Scientist: The target is an inhibitor I9 domain-containing protein from Fusarium, with this sequence: MACQAPLLNDDLPSKDRVKDSYIVYLRPGYSLDDHANAIQGGLESHIDHVYSFIKEKVVYVAVSVDKTLLAAIRADPKVEKVEVQGSVNPAAA

The starting minibinder is: GLVLERQITFFQKLPLSEADAFERLLARRLERRGYVFVSEEVDAEEGIKTRRFAKPDGRGFVTAVYEYDEATGRVAPYIQETLLRPQ

A model of the two together, with the target as the first chain:
Amino acid sequence: MACQAPLLNDDLPSKDRVKDSYIVYLRPGYSLDDHANAIQGGLESHIDHVYSFIKEKVVYVAVSVDKTLLAAIRADPKVEKVEVQGSVNPAAA
Amino acid sequence: GLVLERQITFFQKLPLSEADAFERLLARRLERRGYVFVSEEVDAEEGIKTRRFAKPDGRGFVTAVYEYDEATGRVAPYIQETLLRPQ
């Protein structure tokens, strides 16, 4: 019964990902406000950034996301996909 | 042909004062991984700079989109690496 949006790159090792941080892609036409209402639980305080250059759909960065919130995000049927945030290290090796 | 192996997205908000240093360090890291700079496009009206890198064998691409927010003095890089493998 429970259909969940795909979670991409969950297999990345901890050194290559930012802990508890995800990039969430909403289906075209679905607003961030409607998404936040569907979750019913304080999503707004977890939104770190909303990308303005992506015009076709809402894409946002979520931080401090625990298992319960992640499950709630992924359970929204109008979430297209969720991606683990890759870790950027500009101090190059 | 080539098929998608993995696509990874990186995000980091930075003060505007750190943007040039970040761009240089990212470019140097990508060069060490075999990438070559391809292009830079600036949309000053939207406050966006897009930088693209590619591996010569066509098996990797990086797009780095920098959203500049003058009102807050920040930039928000959106960096996506695409890796391809032979079918």
């Amino acid at each position: 019964m429970a259909c969940q949006a795909p979670l991409l790159n969950d297999d990345l090792p901890s050194k290559d990902r930012v802990k508890d941080s995800y990039i969430v892609y909403l289906r075209p036409g679905y607003s961030l406000d409607d998404h936040a209402n569907a979750i019913q639980g304080g999503l707004e305080s977890h939104i770190d950034h909303v990308y303005s250059f992506i015009k076709e759909k809402v894409v946002y960065v979520a931080v401090s996301v625990d298992k319960t919130l992640l499950a709630a995000i992924r359970a929204d049927p109008k979430v297209e996909k969720v991606e683990v945030q890759g870790s950027v290290n500009p101090a190059a090796a | 042909g080539l098929v998608l192996e993995r696509q990874i997205t990186f995000f980091q908000k930075l003060p505007l004062s750190e943007a040039d240093a970040f761009e240089r360090l990212l470019a140097r890291r990508l060069e060490r991984r075999g990438y070559v700079f391809v292009s830079e496009e600036v949309d000053a009206e939207e406050g966006i700079k897009t930088r693209r890198f590619a591996k010569p064998d066509g098996r990797g691409f990086v797009t780095a989109v920098y959203e500049y927010d003058e009102a807050t003095g920040r930039v928000a890089p959106y960096i996506q690496e695409t890796l391809l493998r032979p079918q």

Colleague: All the structures and changes in binding discussed here are predictions, not measurements.

Scientist: With asparagine in place of Thr9, on the binder's first strand, does predicted binding match, exceed or fall short of the starting design's?

Colleague: It falls short. Both residues hydrogen-bond to the target's Glu83 and pair backbones with Gly86, but only threonine packs against Ile23. Its methyl group probably suits that hydrophobic spot better than an amide does. The binder's Arg32 also loses a hydrogen bond to the target's Ala93. Thr9 stays.

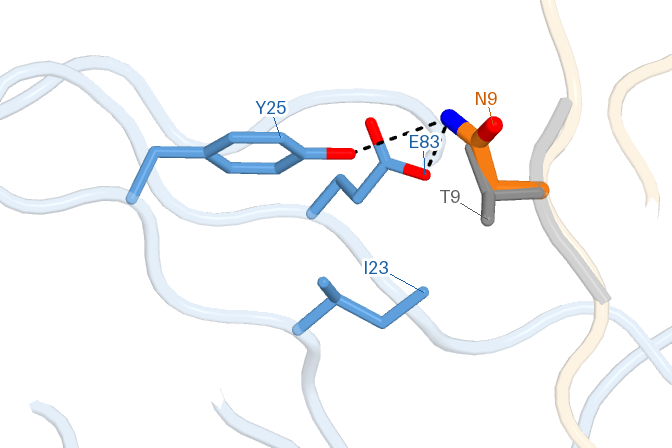
Asparagine in place of Thr9, with the old side chain gray, the new one orange, and the target's Ile23, Tyr25 and Glu83 blue. Each close-up shows one of several predicted models, with close polar atoms joined by dashes; the description keeps to bonds found in a majority of the models.

Scientist: What would you expect from glutamate in place of Arg29, in the binder's first helix?

Colleague: Probably no real change in binding. Arginine's hydrogen bond to the backbone of the target's Asn89 goes, glutamate only grazes Pro90, and the binder's Arg32 again loses its bond to Ala93. Those bonds appear dispensable. The starting design remains the best so far.

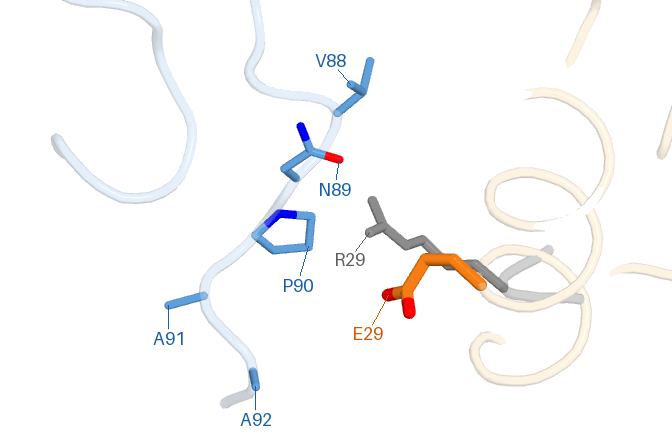
Glutamate in place of Arg29, beside the target's Val88 through Ala92.

Scientist: Do valine in place of Ile8 and glutamate in place of Lys13, both on the first strand, give better predicted affinity?

Colleague: No, far poorer, and the binder cannot be placed reliably on the target. Originally, Ile8 rests against the target's Leu12, while Lys13 forms a salt bridge and a hydrogen bond with Asp48. Glutamate could repel that aspartate, and the shorter valine could lose packing, but their effects can't be separated. Neither is kept.

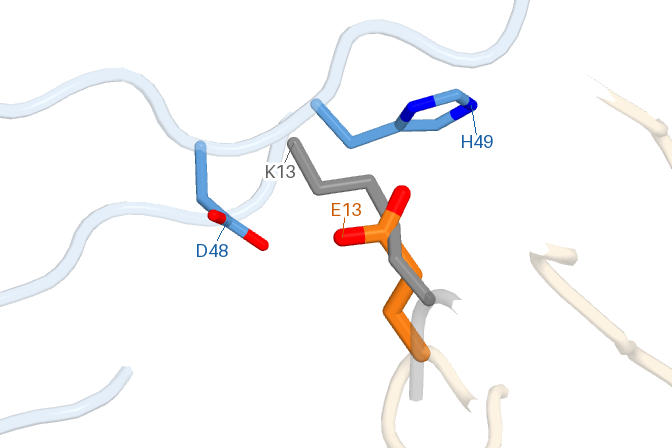
Glutamate in place of Lys13, with the target's Asp48 and His49.

Scientist: Does phenylalanine in place of Arg6, earlier on that strand, tend to improve or spoil binding?

Colleague: It is predicted to spoil it. Arginine hydrogen-bonds to the target's Asn9 and forms a salt bridge with Asp11. An uncharged phenyl ring can do neither, and merely brushes Asn9 and Leu12. That loop seems to favor a positive, polar partner, so Arg6 stays.

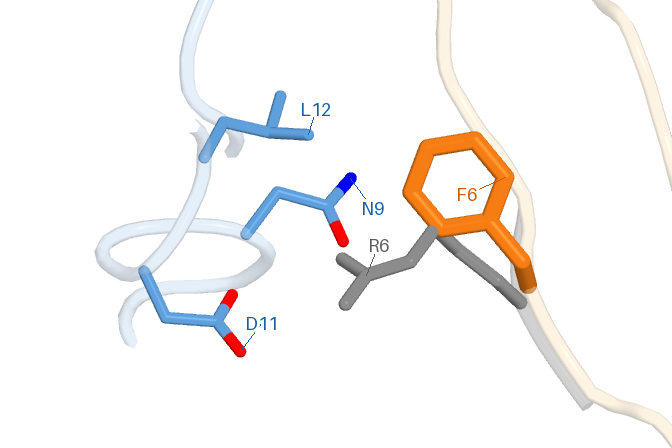
Phenylalanine in place of Arg6, near the target's Asn9, Asp11 and Leu12.

Scientist: Assume tyrosine goes in place of Phe11, also on the first strand. Is binding predicted to drop?

Colleague: No, it's predicted to rise. The ring still packs against the target's His49, Tyr51, Val61 and Gln85, and the backbone bond to Gln85 holds. Tyrosine also touches Asp48 and hydrogen-bonds to it, so the likely benefit is a hydroxyl finding a partner without disturbing the ring's fit. The gain comes even though the binder's Arg32 lets go of Ala93. This becomes the best design so far.

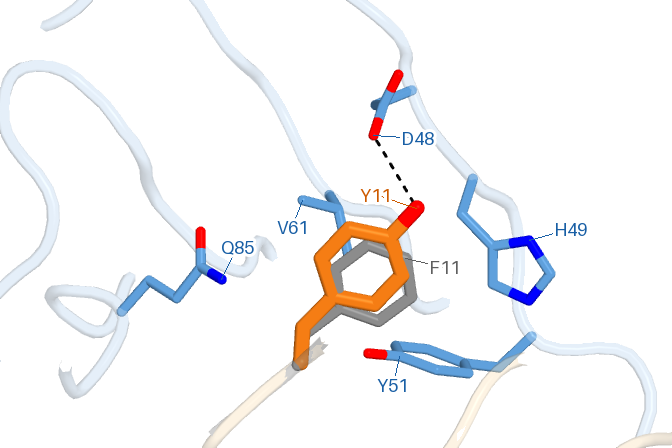
Tyrosine in place of Phe11, among the target's Asp48, His49, Tyr51, Val61 and Gln85.

Scientist: On that design, does leucine in place of Arg6 weaken or strengthen the association?

Colleague: It weakens it in the prediction. Arginine's contacts with the target's Asn9, Asp11 and Leu12 disappear, leucine makes no lasting ones, and the binder shifts. Its Phe10 now meets the target's Ile23, Tyr25 and Tyr51, while its Gln7 loses a backbone bond to Asn9 and its Thr9 loses Ile23 and a backbone bond to Glu83. Arg6 may help hold the strand in position, and it stays.

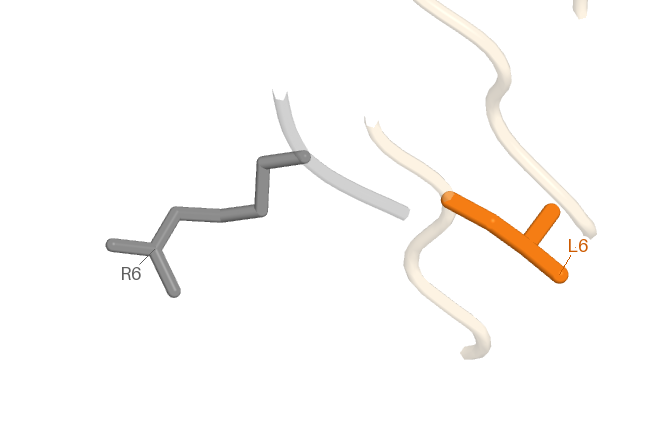
Leucine in place of Arg6, with the old binder laid onto the new pose.

Scientist: With tyrosine in place of Phe10 on the first strand and isoleucine in place of Pro77 on the fifth, does the design match, exceed or fall short of the best so far?

Colleague: Its predicted binding exceeds it, though the contacts don't show why. Tyr10 lies against the target's Gly86, Ser87 and Val88, just as phenylalanine does. Pro77 has no stable contact, and isoleucine only skims the target's Tyr51. Isoleucine generally suits a strand better than proline, which lacks a backbone NH, but neither substitution can be credited alone. Both carry forward.

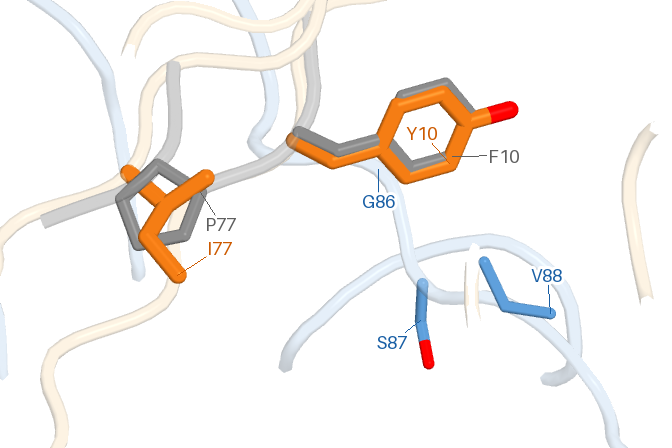
Tyrosine in place of Phe10 and isoleucine in place of Pro77, with the target's Gly86, Ser87 and Val88.

Scientist: What would you expect asparagine in place of Thr9 to do in this background?

Colleague: Probably weaken binding. Asparagine keeps hydrogen bonds to the target's Glu83 and Gly86 and adds one to Tyr25, yet it again gives up Ile23. The extra polar contact apparently doesn't repay the lost packing, so threonine remains.

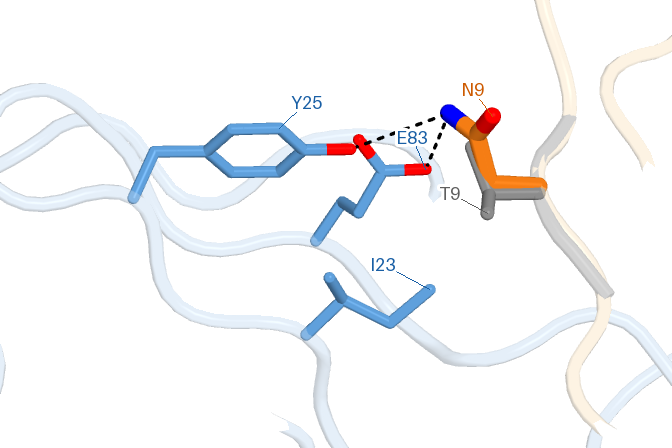
Asparagine in place of Thr9, near the target's Ile23, Tyr25 and Glu83.

Scientist: Do histidine in place of Lys13 and lysine in place of Val65, on the fourth strand, improve predicted affinity?

Colleague: No, it is much poorer. Histidine hydrogen-bonds to the target's Asp48 but lacks Lys13's packing on His49. Lys65 still touches the target's Phe53, though it brings a charge where valine offers a purely hydrophobic surface. The binder's Glu67 also loses its packing on Tyr51 and its bond to the Phe53 backbone. Either substitution could be responsible, and both are dropped.

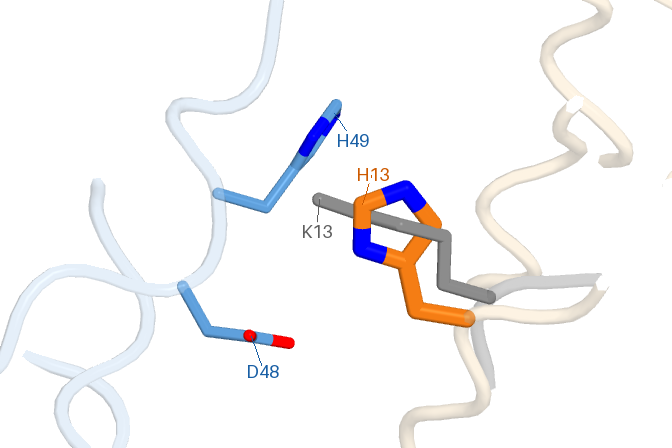
Histidine in place of Lys13, with the target's Asp48 and His49.

Scientist: Does asparagine in place of Thr72, in a binder loop, tend to improve or spoil binding?

Colleague: It seems to do neither in the prediction. Neither residue makes lasting contact with the target, which probably explains the tolerance. A salt bridge appears between the binder's Lys13 and the target's Asp48, without evident benefit. The best design so far is unchanged.

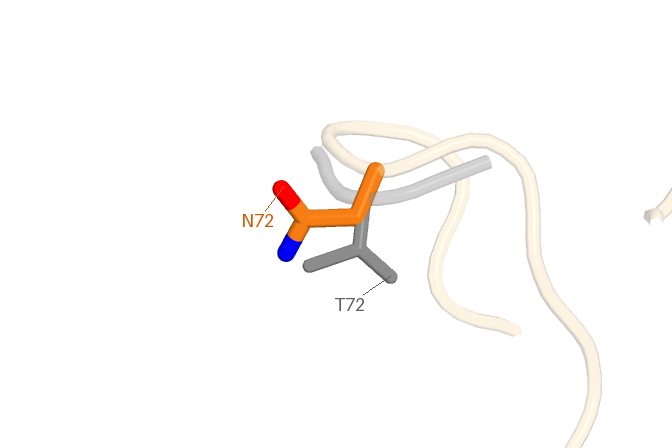
Asparagine in place of Thr72, with no target residue close enough to be drawn.

Scientist: Assume arginine goes in place of Glu67, on the fourth strand. Is binding predicted to drop?

Colleague: Yes, sharply. Glutamate hydrogen-bonds to the target's His49 and Ser52 and to the backbone of Ser52 and Phe53, while packing along Tyr51 to Phase53's stretch of loop. A carboxylate can accept bonds from backbone NH groups, whereas arginine is a bulky donor and hardly touches this site. The binder also loses its Glu46 salt bridge to Lys55 and its Ile48 packing on Phe53. Scattered new contacts elsewhere don't compensate, and Glu67 stays.

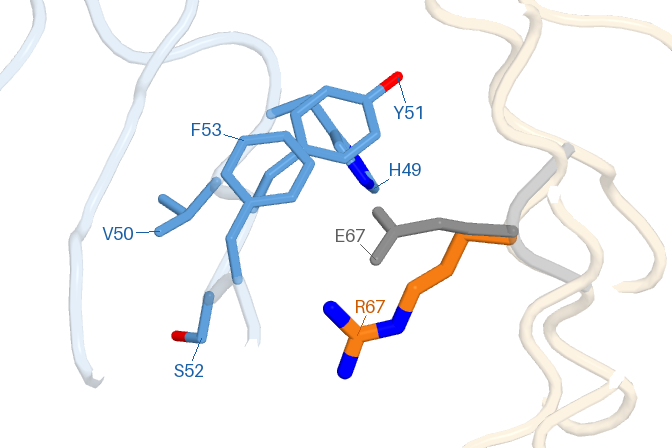
Arginine in place of Glu67, beside the target's His49 through Phe53.

Scientist: Does tyrosine in place of Arg6 weaken or strengthen the association?

Colleague: It is predicted to weaken it. Tyrosine has a hydroxyl to offer, but forms no persistent contact, so arginine's hold on the target's Asn9, Asp11 and Leu12 goes unreplaced. Polarity without the charge and flexible reach seems insufficient. Arginine is retained.

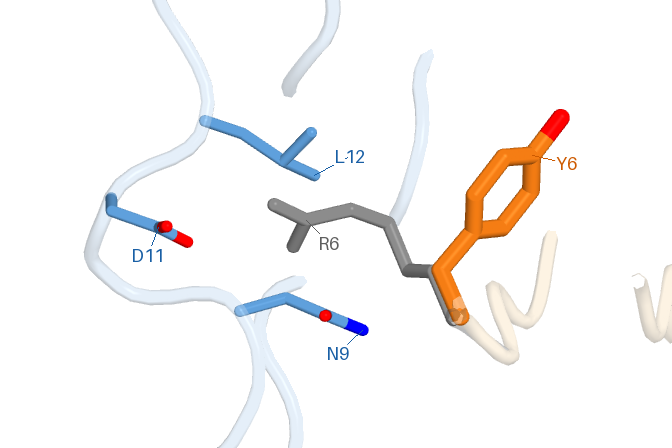
Tyrosine in place of Arg6, near the target's Asn9, Asp11 and Leu12.

Scientist: How does a design with serine in place of Arg6 and aspartate in place of Glu67 compare with the best so far?

Colleague: Its predicted binding falls far short. Serine keeps none of arginine's contacts. Aspartate preserves glutamate's charge and still bonds to the target's His49 and Ser52, but loses the backbone bonds and the packing, plausibly because it is one carbon shorter. The binder's Tyr11 also comes off the target's Tyr51. Each substitution's share is unknown, and neither is kept.

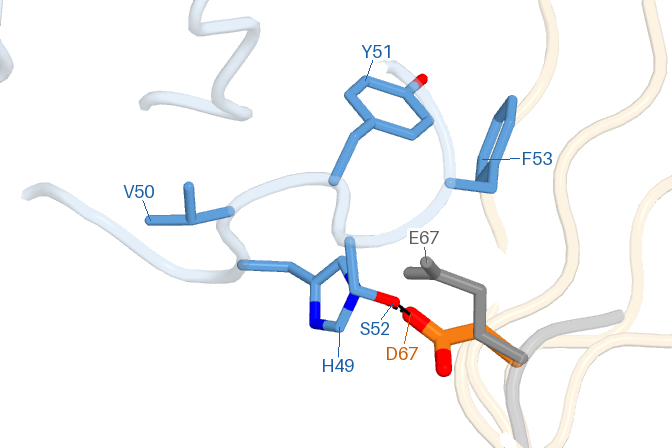
Aspartate in place of Glu67, beside the target's His49 through Phe53.

Scientist: What would you expect from lysine in place of Arg29?

Colleague: Probably little change in binding. In this background arginine only grazes the target's Val88, whereas lysine packs on Asn89 and hydrogen-bonds to its backbone. With glutamate also tolerated earlier, this helix position seems to contribute little whatever its charge. Arg29 remains.

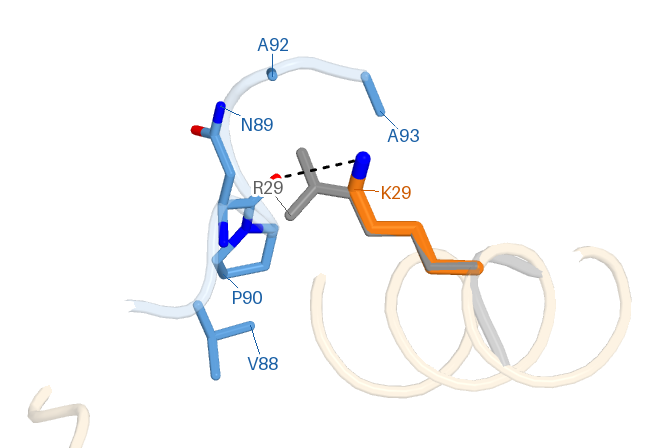
Lysine in place of Arg29, near the target's Val88, Asn89, Pro90, Ala92 and Ala93.

Scientist: Does asparagine in place of Tyr78, on the fifth strand, give better predicted affinity?

Colleague: Yes, better. Tyrosine hydrogen-bonds to the target's Tyr25 and packs against Tyr51 and Phe53. Asparagine keeps contact with both of those residues and bonds to Tyr51 instead. A compact amide may fit this aromatic patch more comfortably than another ring, although the contacts alone don't establish that. This is now the best design so far.

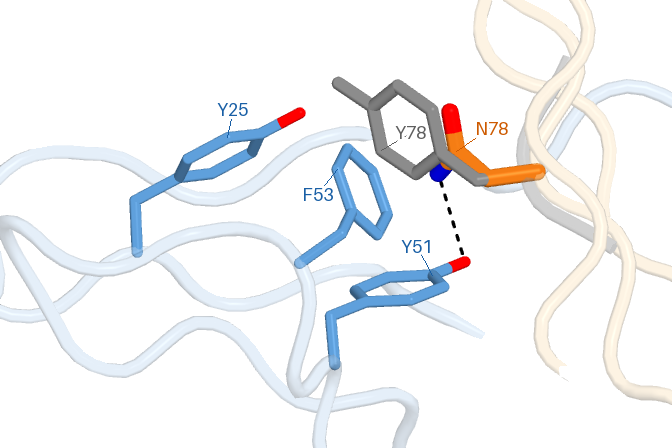
Asparagine in place of Tyr78, with the target's Tyr25, Tyr51 and Phe53.

Scientist: Do threonine in place of Arg6 and glutamine in place of Glu67 tend to improve or spoil binding?

Colleague: They are predicted to spoil it badly. Threonine has no stable target contact. Glutamine has glutamate's length without its charge, and holds on to the target's Ser52 while losing His49, Tyr51 and Phe53. The binder's Lys13 also slips off His49. That suggests length alone isn't enough at position 67, though the loss of Arg6 clouds the comparison. Both are discarded.

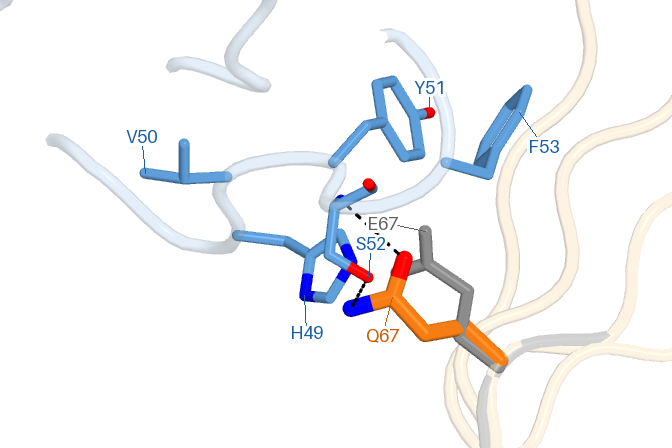
Glutamine in place of Glu67, beside the target's His49 through Phe53.

Scientist: Assume tryptophan goes in place of Arg6, and methionine in place of Gln80 on the fifth strand. Is binding predicted to drop?

Colleague: Yes, it is. Tryptophan replaces none of arginine's contacts, and methionine loses glutamine's faint touch on the target's Tyr25. The binder's Ile8 and Phe22 gain packing on Leu12 and Val88 respectively, but its Glu67 loses the Phe53 backbone bond. The result fits the other Arg6 replacements, though methionine may contribute. Neither is kept.

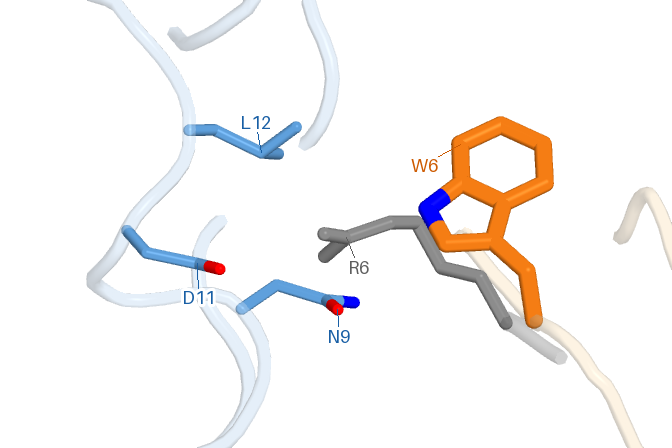
Tryptophan in place of Arg6, near the target's Asn9, Asp11 and Leu12.

Scientist: Which design is best overall?

Colleague: The one carrying Tyr10, Tyr11, Ile77 and Asn78. It is predicted to bind far better than the starting design, with a confidently modelled interface. Its sequence is: GLVLERQITYYQKLPLSEADAFERLLARRLERRGYVFVSEEVDAEEGIKTRRFAKPDGRGFVTAVYEYDEATGRVAINIQETLLRPQ

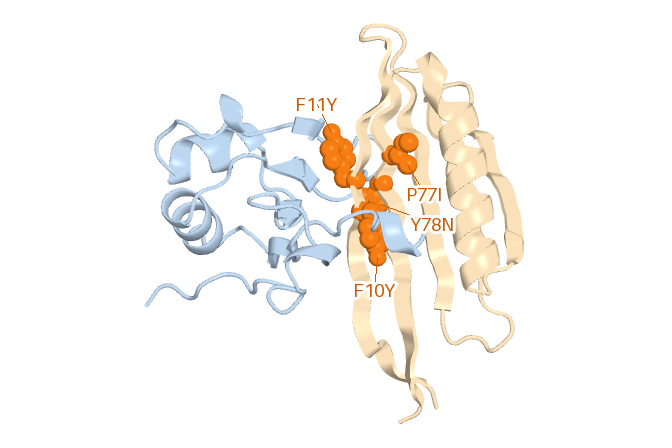
The whole final complex, with the target pale blue, the binder pale orange and the side chains that differ from the start as orange spheres.

Scientist: What does this target want from a binder?

Colleague: Along the binder's first strand, the predictions favor arginine at position 6 for the target's Asn9 and Asp11, threonine at 9 for Ile23 and Glu83, and tyrosine at 11 to pack by His49 and Tyr51 while bonding to Asp48. An aromatic ring at 10 covers Gly86 to Val88, with tyrosine supported only together with isoleucine at 77. Lysine at 13 looks worth keeping near Asp48, although its replacements all come in pairs.

Around the target's Tyr51 to Phe53, they favor glutamate at binder position 67, with both its reach and its charge, asparagine at 78, and probably hydrophobic side chains at 48 and 65 against Phe53. Positions 29 and 72 appear tolerant. They argue against uncharged replacements for Arg6, asparagine at 9 and a positive charge at 67, and, less certainly, against shortening or neutralizing Glu67.